# Reading the interface of a minibinder for a Mov34/MPN/PAD-1 protein

The target is a Mov34/MPN/PAD-1 family protein from Alicyclobacillus acidiphilus, or possibly one domain of it.

Target sequence: MTLWNESRSVYPAALLAALVDHAIAAWPNECVGLVVSRGDRAWAIPLPAAASPTQVWALEDWLISTLYSLEDAGIPILAAYHSHPGGLAAPSEADVHFAATARDHILLVKTNGTFIPKVFTWTADLK

The starting binder has 93 residues: MKLKLEIETDDGLSQEEILKEAEEKLEEKYPGYNIDMITERFTDEKISEVINKYAEKQGIPVEELMEIYQIIIKELLENILGKKVDVRIEKVN

Predicted complex (target, then binder):
């Protein structure tokens, strides 16, 4: 049983490019952010992070309260994202709590001098 | 576009004092981590740079990112400080 399946990206190219730019700007540290929706559009929202190159997240209560406040303002969450500057191509066990904040998780994997986005979706096997 | 970040609490602290307190509390909570300095990131210049860059890259109205970041920064500061914080981002001529 797996927590996620890698899926084909349905996110706009400009959004994915913004995620890559964020990962590059944060290197060698991990970046973190959200993808939200407003109307028919999806938007990448970079977040500040308390991070090292190998561990991106420590402010879980803030993230939860932010998700609720965004929902109340009509800005629901489509995905969370973060980067792996070390090149690990799948979410780690330590990423599970952050990745579970949304149905999709976008991982930016360091590859050949840049970052490649990979989209993971929660599987139905977790029913 | 030039933006202004305004941060207020009910306890009479200046914006600079609010941000410095938040930075100190964050460093206490996460000693030894490479934490971005809050006082360097939450300035008019830095907020303008980030919002304009990501609005342009994605074709987003600047006003929408302003609204979103007001929520994000408010929730962050309240979580760190344990008290109510008001945050506004405004356009400047």
């Amino acid at each position: 049983m797996t927590l996620w399946n890698e899926s084909r990206s349905v996110y706009p190219a400009a959004l994915l490019a913004a995620l890559v730019d964020h990962a590059i700007a944060a290197w060698p540290n991990e970046c973190v952010g959200l993808v939200v929706s407003r109307g028919d559009r999806a938007w990448a929202i970079p977040l500040p992070a308390a991070a090292s190159p190998t561990q991106v997240w420590a402010l879980e209560d803030w993230l939860i309260s932010t998700l609720y406040s965004l929902e109340d303002a009509g800005i629901p969450i489509l995905a969370a994202y973060h980067s792996h500057p070390g090149g690990l191509a799948a979410p780690s066990e330590a990423d599970v709590h952050f990745a579970a904040t949304a149905r999709d998780h976008i991982l930016l994997v360091k590859t050949n001098g840049t970052f490649i986005p990979k989209v993971f979706t929660w599987t139905a096997d977790l029913k | 576009m030039k933006l202004k970040l305004e941060i207020e609490t009910d306890d009479g602290l200046s914006q600079e004092e609010i941000l410095k307190e938040a930075e100190e509390k964050l460093e206490e909570k996460y000693p030894g981590y490479n934490i971005d300095m809050i006082t360097e990131r939450f300035t008019d210049e830095k907020i303008s740079e980030v919002i304009n860059k990501y609005a342009e890259k994605q074709g987003i109205p600047v006003e929408e990112l302003m609204e979103i970041y007001q929520i994000i920064i408010k929730e962050l500061l309240e979580n760190i400080l344990g008290k109510k914080v008001d945050v506004r981002i405004e356009k400047v001529n």

The target's site includes a helix carrying Ala18, Asp21 and His22, strands carrying Arg38 and Trp43 to Pro46, a loop from Leu47 to Ala51, and another helix carrying Trp62, Ser65, Thr66, Ser69 and Leu70.

Nothing here is measured in a lab: every structure and outcome is a computed prediction. Each variant is built on the current lead, initially the starting binder, and compared with it. Changes always refer to binder residues.

## 1. R41W+I72L

Arg41, in the binder's second helix, rests against target Pro48. Ile72, in the fourth helix, touches target Leu47. The variant ranks better and becomes the current lead, with both changes carried forward.

Trp41 spreads across target Pro46, Leu47 and Pro48. Leu72 keeps Leu47, adds target Trp62 and Thr66, and forms a backbone hydrogen bond to Trp62. Covering more nonpolar surface plausibly outweighs the contacts lost at binder Leu26, Ile35 and Ile71, though the credit cannot be divided between the changes.

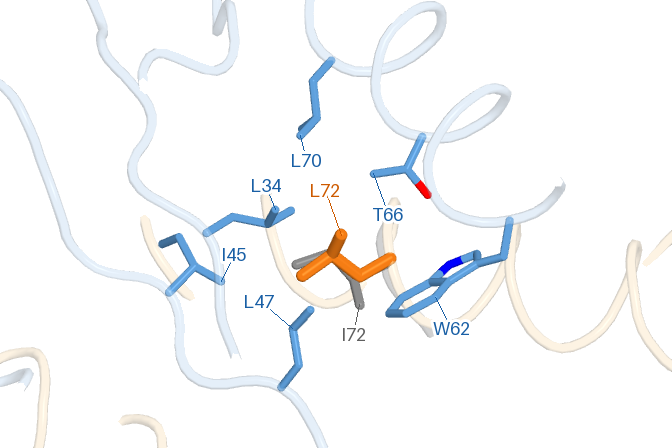
I72L near target Leu47, Trp62 and Thr66, with the old side chain gray, the new one orange and target residues blue. Dashes in these pictures mark polar contacts in a single prediction; the discussion ignores those that don't recur across predictions.

## 2. W41F+L76M

Binder Trp41 covers target Pro46 to Pro48, and Leu76, in the fourth helix, leans on target Trp62. The variant scores level with the current lead, which stays.

The smaller Phe41 gives up Pro46, while the flexible Met76 keeps Trp62 and reaches target Pro48 and Trp57. Either both changes are tolerated or one offsets the other.

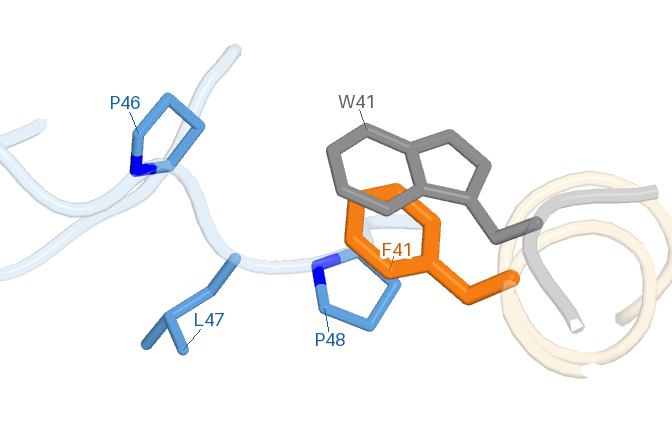
W41F beside target Pro46, Leu47 and Pro48.

## 3. W41F+I68F

The same phenylalanine replaces binder Trp41, now with a change at Ile68, which sits in the fourth helix against target Trp43, Ile45 and Ile75. The predicted effect is negative.

Phe41 touches only target Pro48. Phe68 keeps Ile45 but trades Trp43 and Ile75 for target Val36 and Leu70. Since W41F appears without penalty in variant 2, suspicion falls on a rigid ring fitting poorly in isoleucine's place.

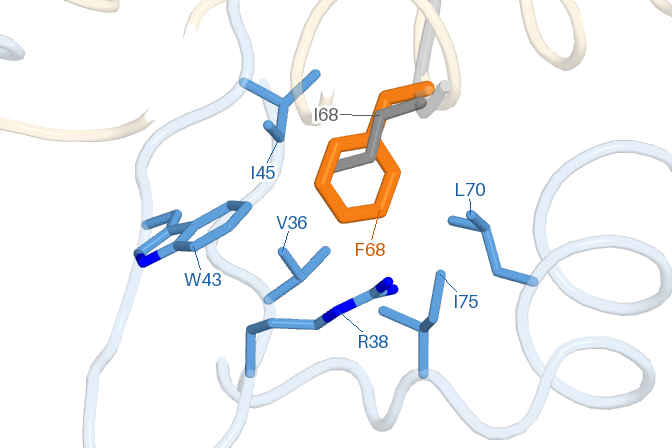
I68F among target Val36, Trp43, Ile45, Leu70 and Ile75.

## 4. Y30T+M37I

Tyr30, in a binder loop, touches target Ala58. Met37, in the second helix, only grazes target Pro48, Ala49 and Ala50. The ranking is essentially unchanged, and neither change is kept.

Thr30 still meets Ala58, and Ile37 settles against Pro48. This edge of the interface seems to accept different shapes without rewarding them.

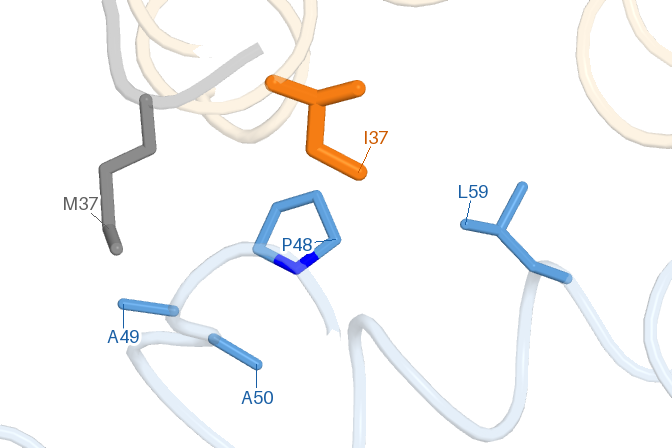
M37I near target Pro48, Ala49 and Ala50.

## 5. Y33W+K53N

Binder loop residue Tyr33 lies against target Gln55, and Lys53, in the third helix, brushes target Ala25. The result is a predicted loss.

Trp33 keeps Gln55, hydrogen-bonds to its backbone and adds target Leu59, while Asn53 makes no lasting contact. These contacts do not explain the loss. Asparagine favors helices less than lysine does, which may matter.

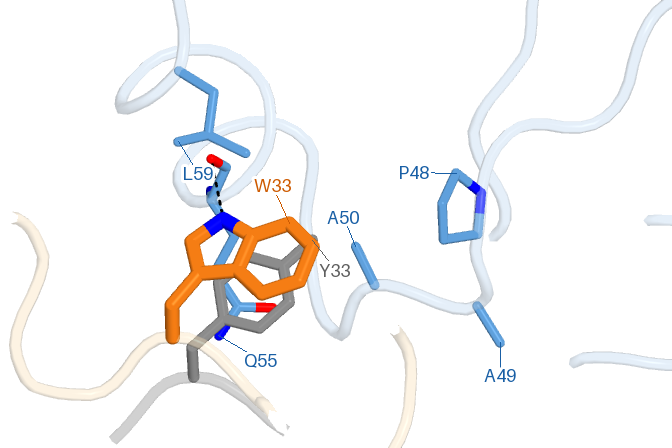
Y33W near target Gln55 and Leu59.

## 6. Y54Q+L76A

Tyr54, in the binder's third helix, touches target Ala18, His22 and Pro46, while Leu76 meets target Trp62. The variant ranks alongside the current lead and is set aside.

Gln54 retains only Pro46. Ala76 still touches Trp62 and also meets target Trp57. Neither large side chain appears essential in this pairing, which is useful for reading other variants containing Y54Q.

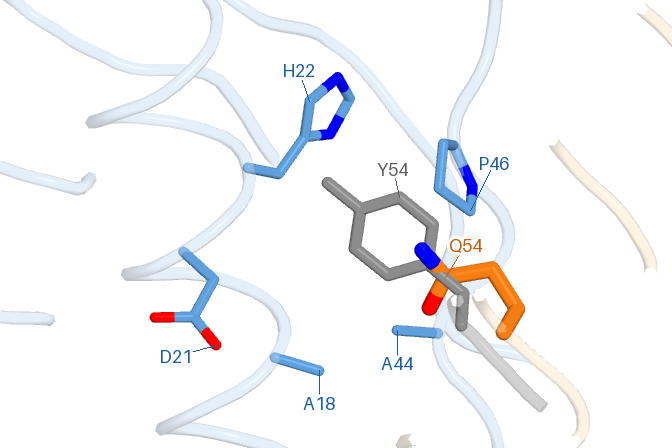
Y54Q near target Ala18, His22 and Pro46.

## 7. I38V+E64R

Binder Ile38, in the second helix, has a glancing contact with target Pro48. Glu64, in the fourth, forms a salt bridge with target Arg38 and rests on target Trp43. There is no clear predicted gain or loss, so the current lead stands.

Val38 touches target Ala49 and Ala50. Arg64 keeps Trp43 but brings a positive charge close to Arg38. The salt bridge may be worth little, perhaps because water screens it, or Val38 may compensate.

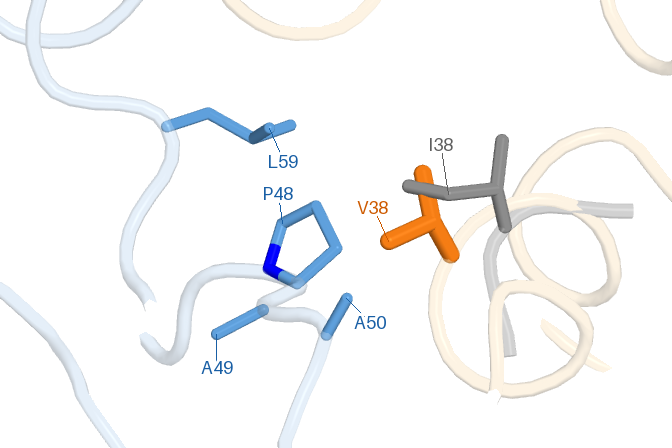
I38V beside target Pro48, Ala49 and Ala50.

## 8. W41K+Y54Q

Binder Trp41 lies over target Pro46 to Pro48, and Tyr54 spans target Ala18, His22 and Pro46. This variant scores below the current lead.

Lys41 finds no stable partner, and Gln54 again holds only Pro46. Because variant 6 tolerates Y54Q, the lysine is the likelier cause. A flexible, charged side chain is a poor substitute for a flat ring on proline and leucine.

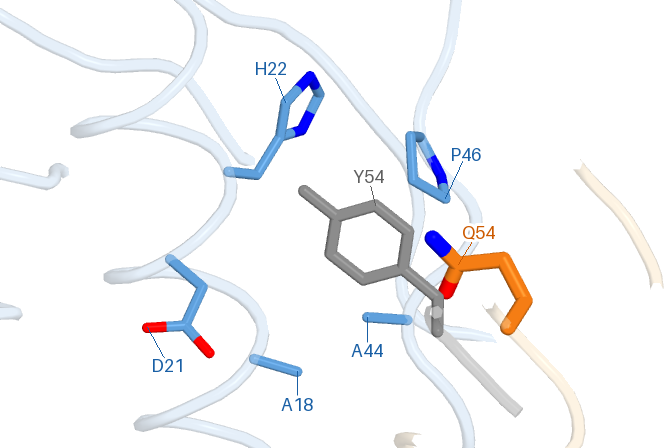
Y54Q with target Ala18, His22 and Pro46.

## 9. Y54Q+E75Y

Binder Tyr54, next to target Ala18, His22 and Pro46, again becomes glutamine. Glu75, in the fourth helix, hydrogen-bonds to target Ser65 and Ser69. The variant ranks worse.

Gln54 now touches target Ala18 and Ala44, bonding to the Ala44 backbone. Tyr75 rests on Ser69 without either hydrogen bond, and binder Leu72 shifts from target Leu47 and Trp62 to Leu70. Losing a carboxylate suited to the serine hydroxyls is the more plausible cost.

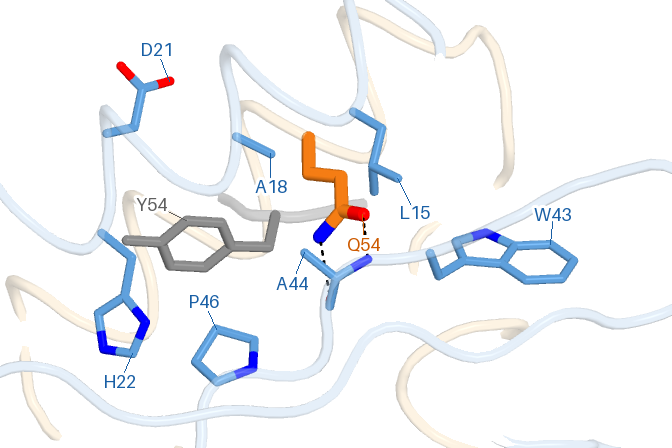
Y54Q near target Ala18, Ala44 and Pro46.

## 10. Y33F+Q58K

Binder Tyr33 touches target Gln55. Gln58, in the third helix, lies against target Ala18 and Ala44 and hydrogen-bonds to the Ala44 backbone. The predicted loss is large.

Phe33 keeps Gln55. Lys58 keeps Ala18 but leaves Ala44 for a salt bridge with target Asp21, while binder Lys57 loses its packing against that aspartate and Trp41 loses target Pro46. The new ion pair probably cannot replace a well-placed backbone hydrogen bond, although Tyr33's missing hydroxyl may contribute.

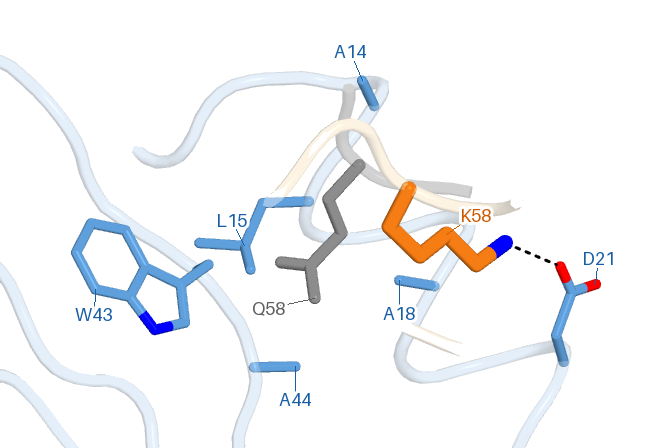
Q58K near target Ala18, Asp21 and Ala44.

## 11. T9V+L72V

Thr9, in a binder loop, has no persistent contact with the target. Leu72 touches target Leu47, Trp62 and Thr66, with a backbone hydrogen bond to Trp62. The variant scores above the current lead and replaces it, so both valines are carried forward.

Val9 also stays clear of the target. Val72 keeps Leu47 and the hydrogen bond but sheds the other packing, and binder Ile71 regains target Ser69. A smaller side chain may let the helix sit more comfortably, or Val9 may help the binder's fold. The contacts do not settle this.

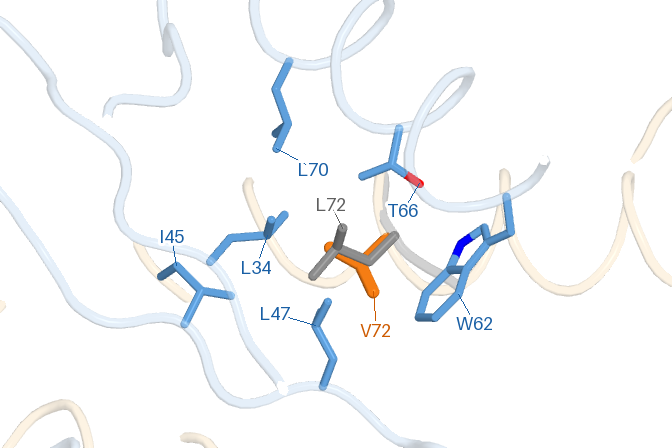
L72V near target Leu47, Trp62 and Thr66.

## 12. W41R+E75D

Binder Trp41 covers target Pro46 to Pro48. Glu75 bonds to target Ser65 and Ser69 and also touches Thr66. Together the changes have a negative predicted effect.

Arg41 makes no dependable contact, much like the lysine in variant 8. Asp75 preserves the charge but bonds only to Ser69, presumably because it is too short to span both serines. Either change could account for the result.

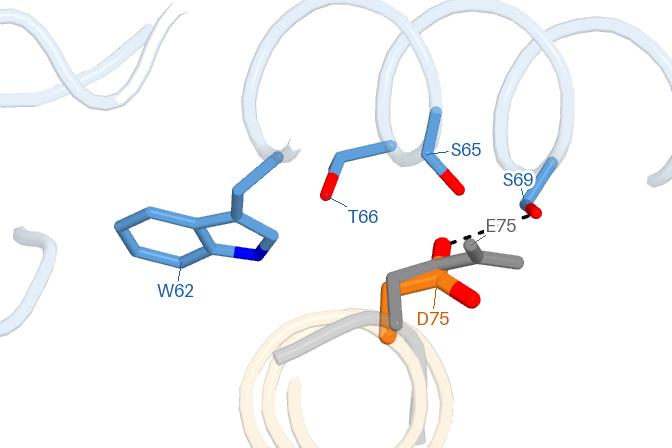
E75D facing target Ser65, Thr66 and Ser69.

## 13. Y54L+L65V

Binder Tyr54 contacts target Ala18, His22 and Pro46, while Leu65, in the fourth helix, just reaches target Ile45. The pair ranks worse than the current lead.

Leu54 keeps Pro46 and adds Ile45 but leaves Ala18 and His22. Val65 loses touch with the target. Variant 6 gives up the same Tyr54 contacts without penalty, so leucine's shape or poorer packing around Val65 may matter more than the missing ring.

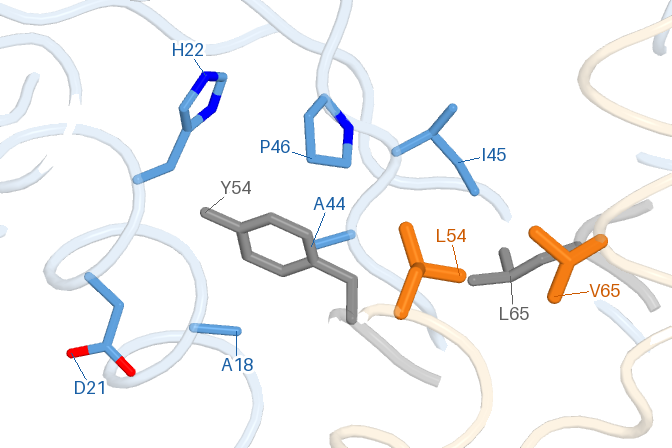
Y54L+L65V near target Ala18, His22, Ile45 and Pro46.

## 14. I60L+L76F

Ile60, in the loop before the binder's fourth helix, rests on target Trp43, and Leu76 on target Trp62. The outcome is a predicted loss.

Both replacements keep their tryptophan partners, and binder Gln58 also meets Trp43, so the contacts offer no explanation. Altered branching at position 60 or a bulky ring at 76 may simply fit less well.

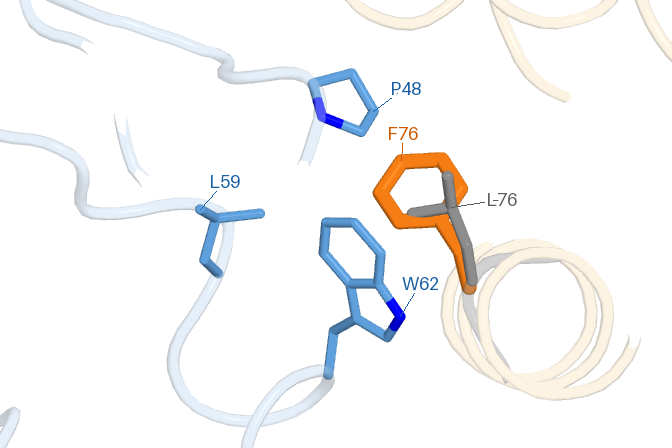
L76F near target Pro48, Leu59 and Trp62.

## 15. Y33T+I68L

In the current lead, binder Tyr33 touches target Ala50, and Ile68 sits against target Trp43, Ile45 and Ile75. The variant scores lower.

Thr33 has no regular partner. Leu68 keeps Ile45 and Ile75 but loses Trp43, as phenylalanine does in variant 3. This suggests that isoleucine's shape matters here, though the change at 33 could share the cost.

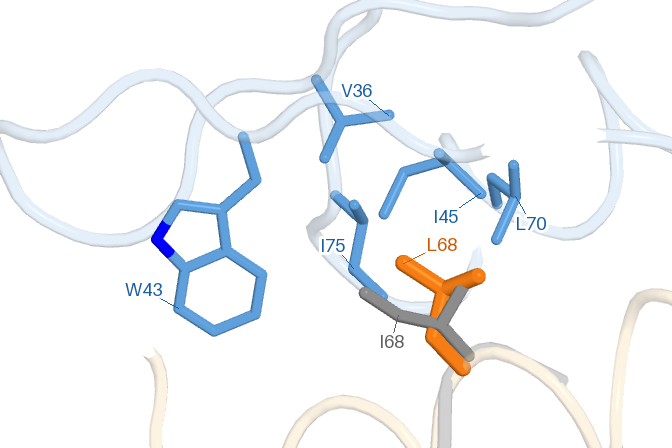
I68L among target Trp43, Ile45 and Ile75.

## 16. I71V+L76I

In the binder's fourth helix, Ile71 touches target Ser69 and Leu70, and Leu76 touches target Trp62. The predicted effect is negative.

Val71 keeps both partners, and Ile76 keeps Trp62 while adding target Pro48. However, binder Val72 loses its backbone hydrogen bond to Trp62. These conservative changes may nudge the helix out of position.

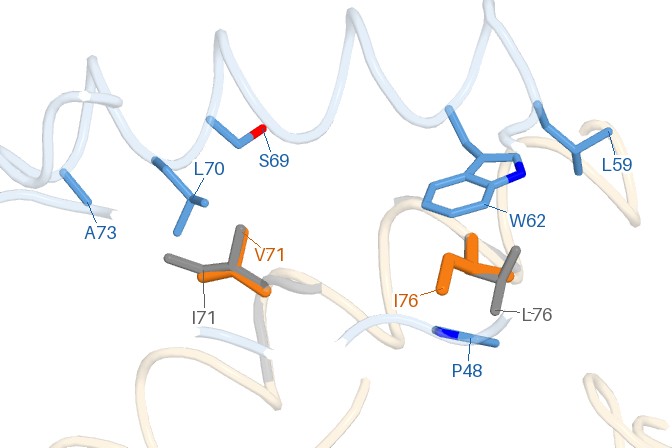
I71V+L76I near target Pro48, Trp62, Ser69 and Leu70.

## 17. I71D+V72N

Binder Ile71 lies against target Ser69 and Leu70. Val72 meets target Leu47 and makes the backbone hydrogen bond to Trp62. The variant ranks far worse.

No reliable bound arrangement is predicted, so new contacts cannot be read. Burying charged and polar groups against leucines would cost them their interactions with water, and both replacements are also poor helix formers.

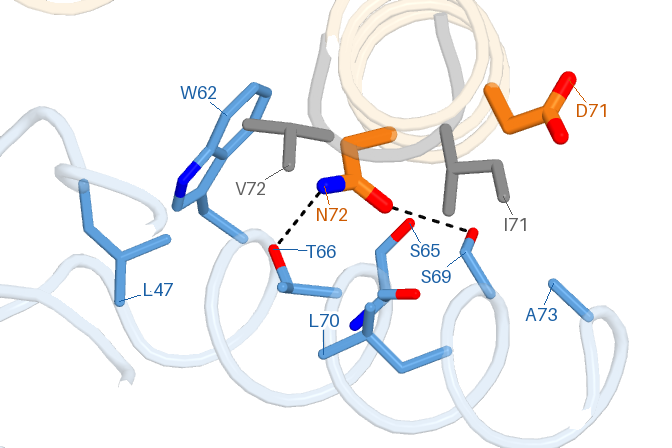
I71D+V72N with target Leu47, Trp62, Ser69 and Leu70.

## 18. E67D+E75L

Binder Glu67, in the fourth helix, forms a salt bridge with target Arg38. Glu75 bonds to target Ser65 and Ser69 and touches Thr66. This variant scores below the current lead.

The shorter Asp67 no longer holds Arg38. Leu75 touches only Thr66, and binder Ile71 loses Ser69. Both changes remove polar interactions, so either may be responsible.

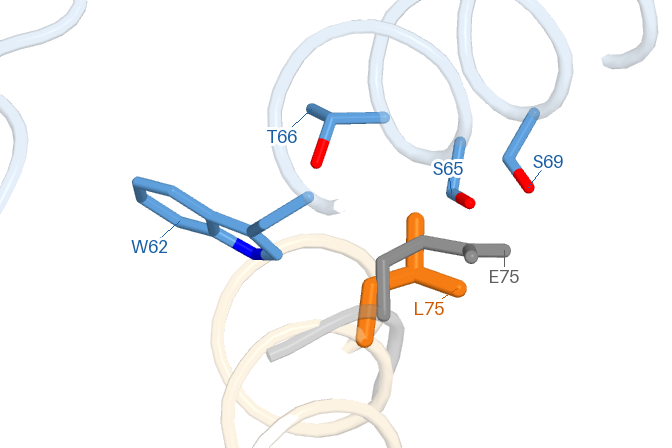
E75L facing target Ser65, Thr66 and Ser69.

## What this target wants from a binder

The best design overall is variant 11, which differs from the start by T9V+R41W+I72V. It ranks far better than the starting binder, and its interface is predicted with confidence.

Final sequence: MKLKLEIEVDDGLSQEEILKEAEEKLEEKYPGYNIDMITEWFTDEKISEVINKYAEKQGIPVEELMEIYQIVIKELLENILGKKVDVRIEKVN

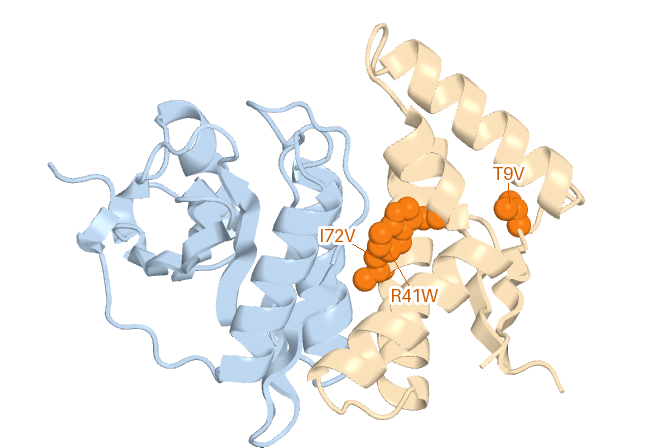
The whole final complex, with the target pale blue, the binder pale orange and side chains that differ from the start as orange spheres.

Because the changes come in pairs, each preference is an inference. The predictions favor an aromatic residue at binder position 41, over target Pro46 to Pro48. Tryptophan covers this stretch most fully, phenylalanine can be tolerated, and variants introducing lysine or arginine rank worse.

The binder's fourth helix carries much of the interface. The predictions favor Ile68 against target Trp43, Ile45 and Ile75, Ile71 against target Leu70, and a compact nonpolar residue at 72 against target Leu47. Binder position 76, beside target Trp62, accepts leucine, methionine or alanine in the pairings tried, while variants with phenylalanine or isoleucine score lower.

Among the binder's polar residues, the predictions favor keeping Glu75 for target Ser65 and Ser69, and Gln58 for the target Ala44 backbone. Glu67 may be worth keeping for target Arg38, whereas Glu64 looks more negotiable. Binder Tyr69, bonded to the target Pro46 backbone, and Lys57, paired with target Asp21, remain in the interface but are untested. Every variant replacing binder Tyr33 ranks worse, without a clear reason.

The largest predicted losses come with making binder positions 71 and 72 polar and with Y33F+Q58K. The predictions therefore favor keeping polar groups off the target's leucines and preserving well-placed hydrogen bonds, and extra contacts alone do not reliably improve a design.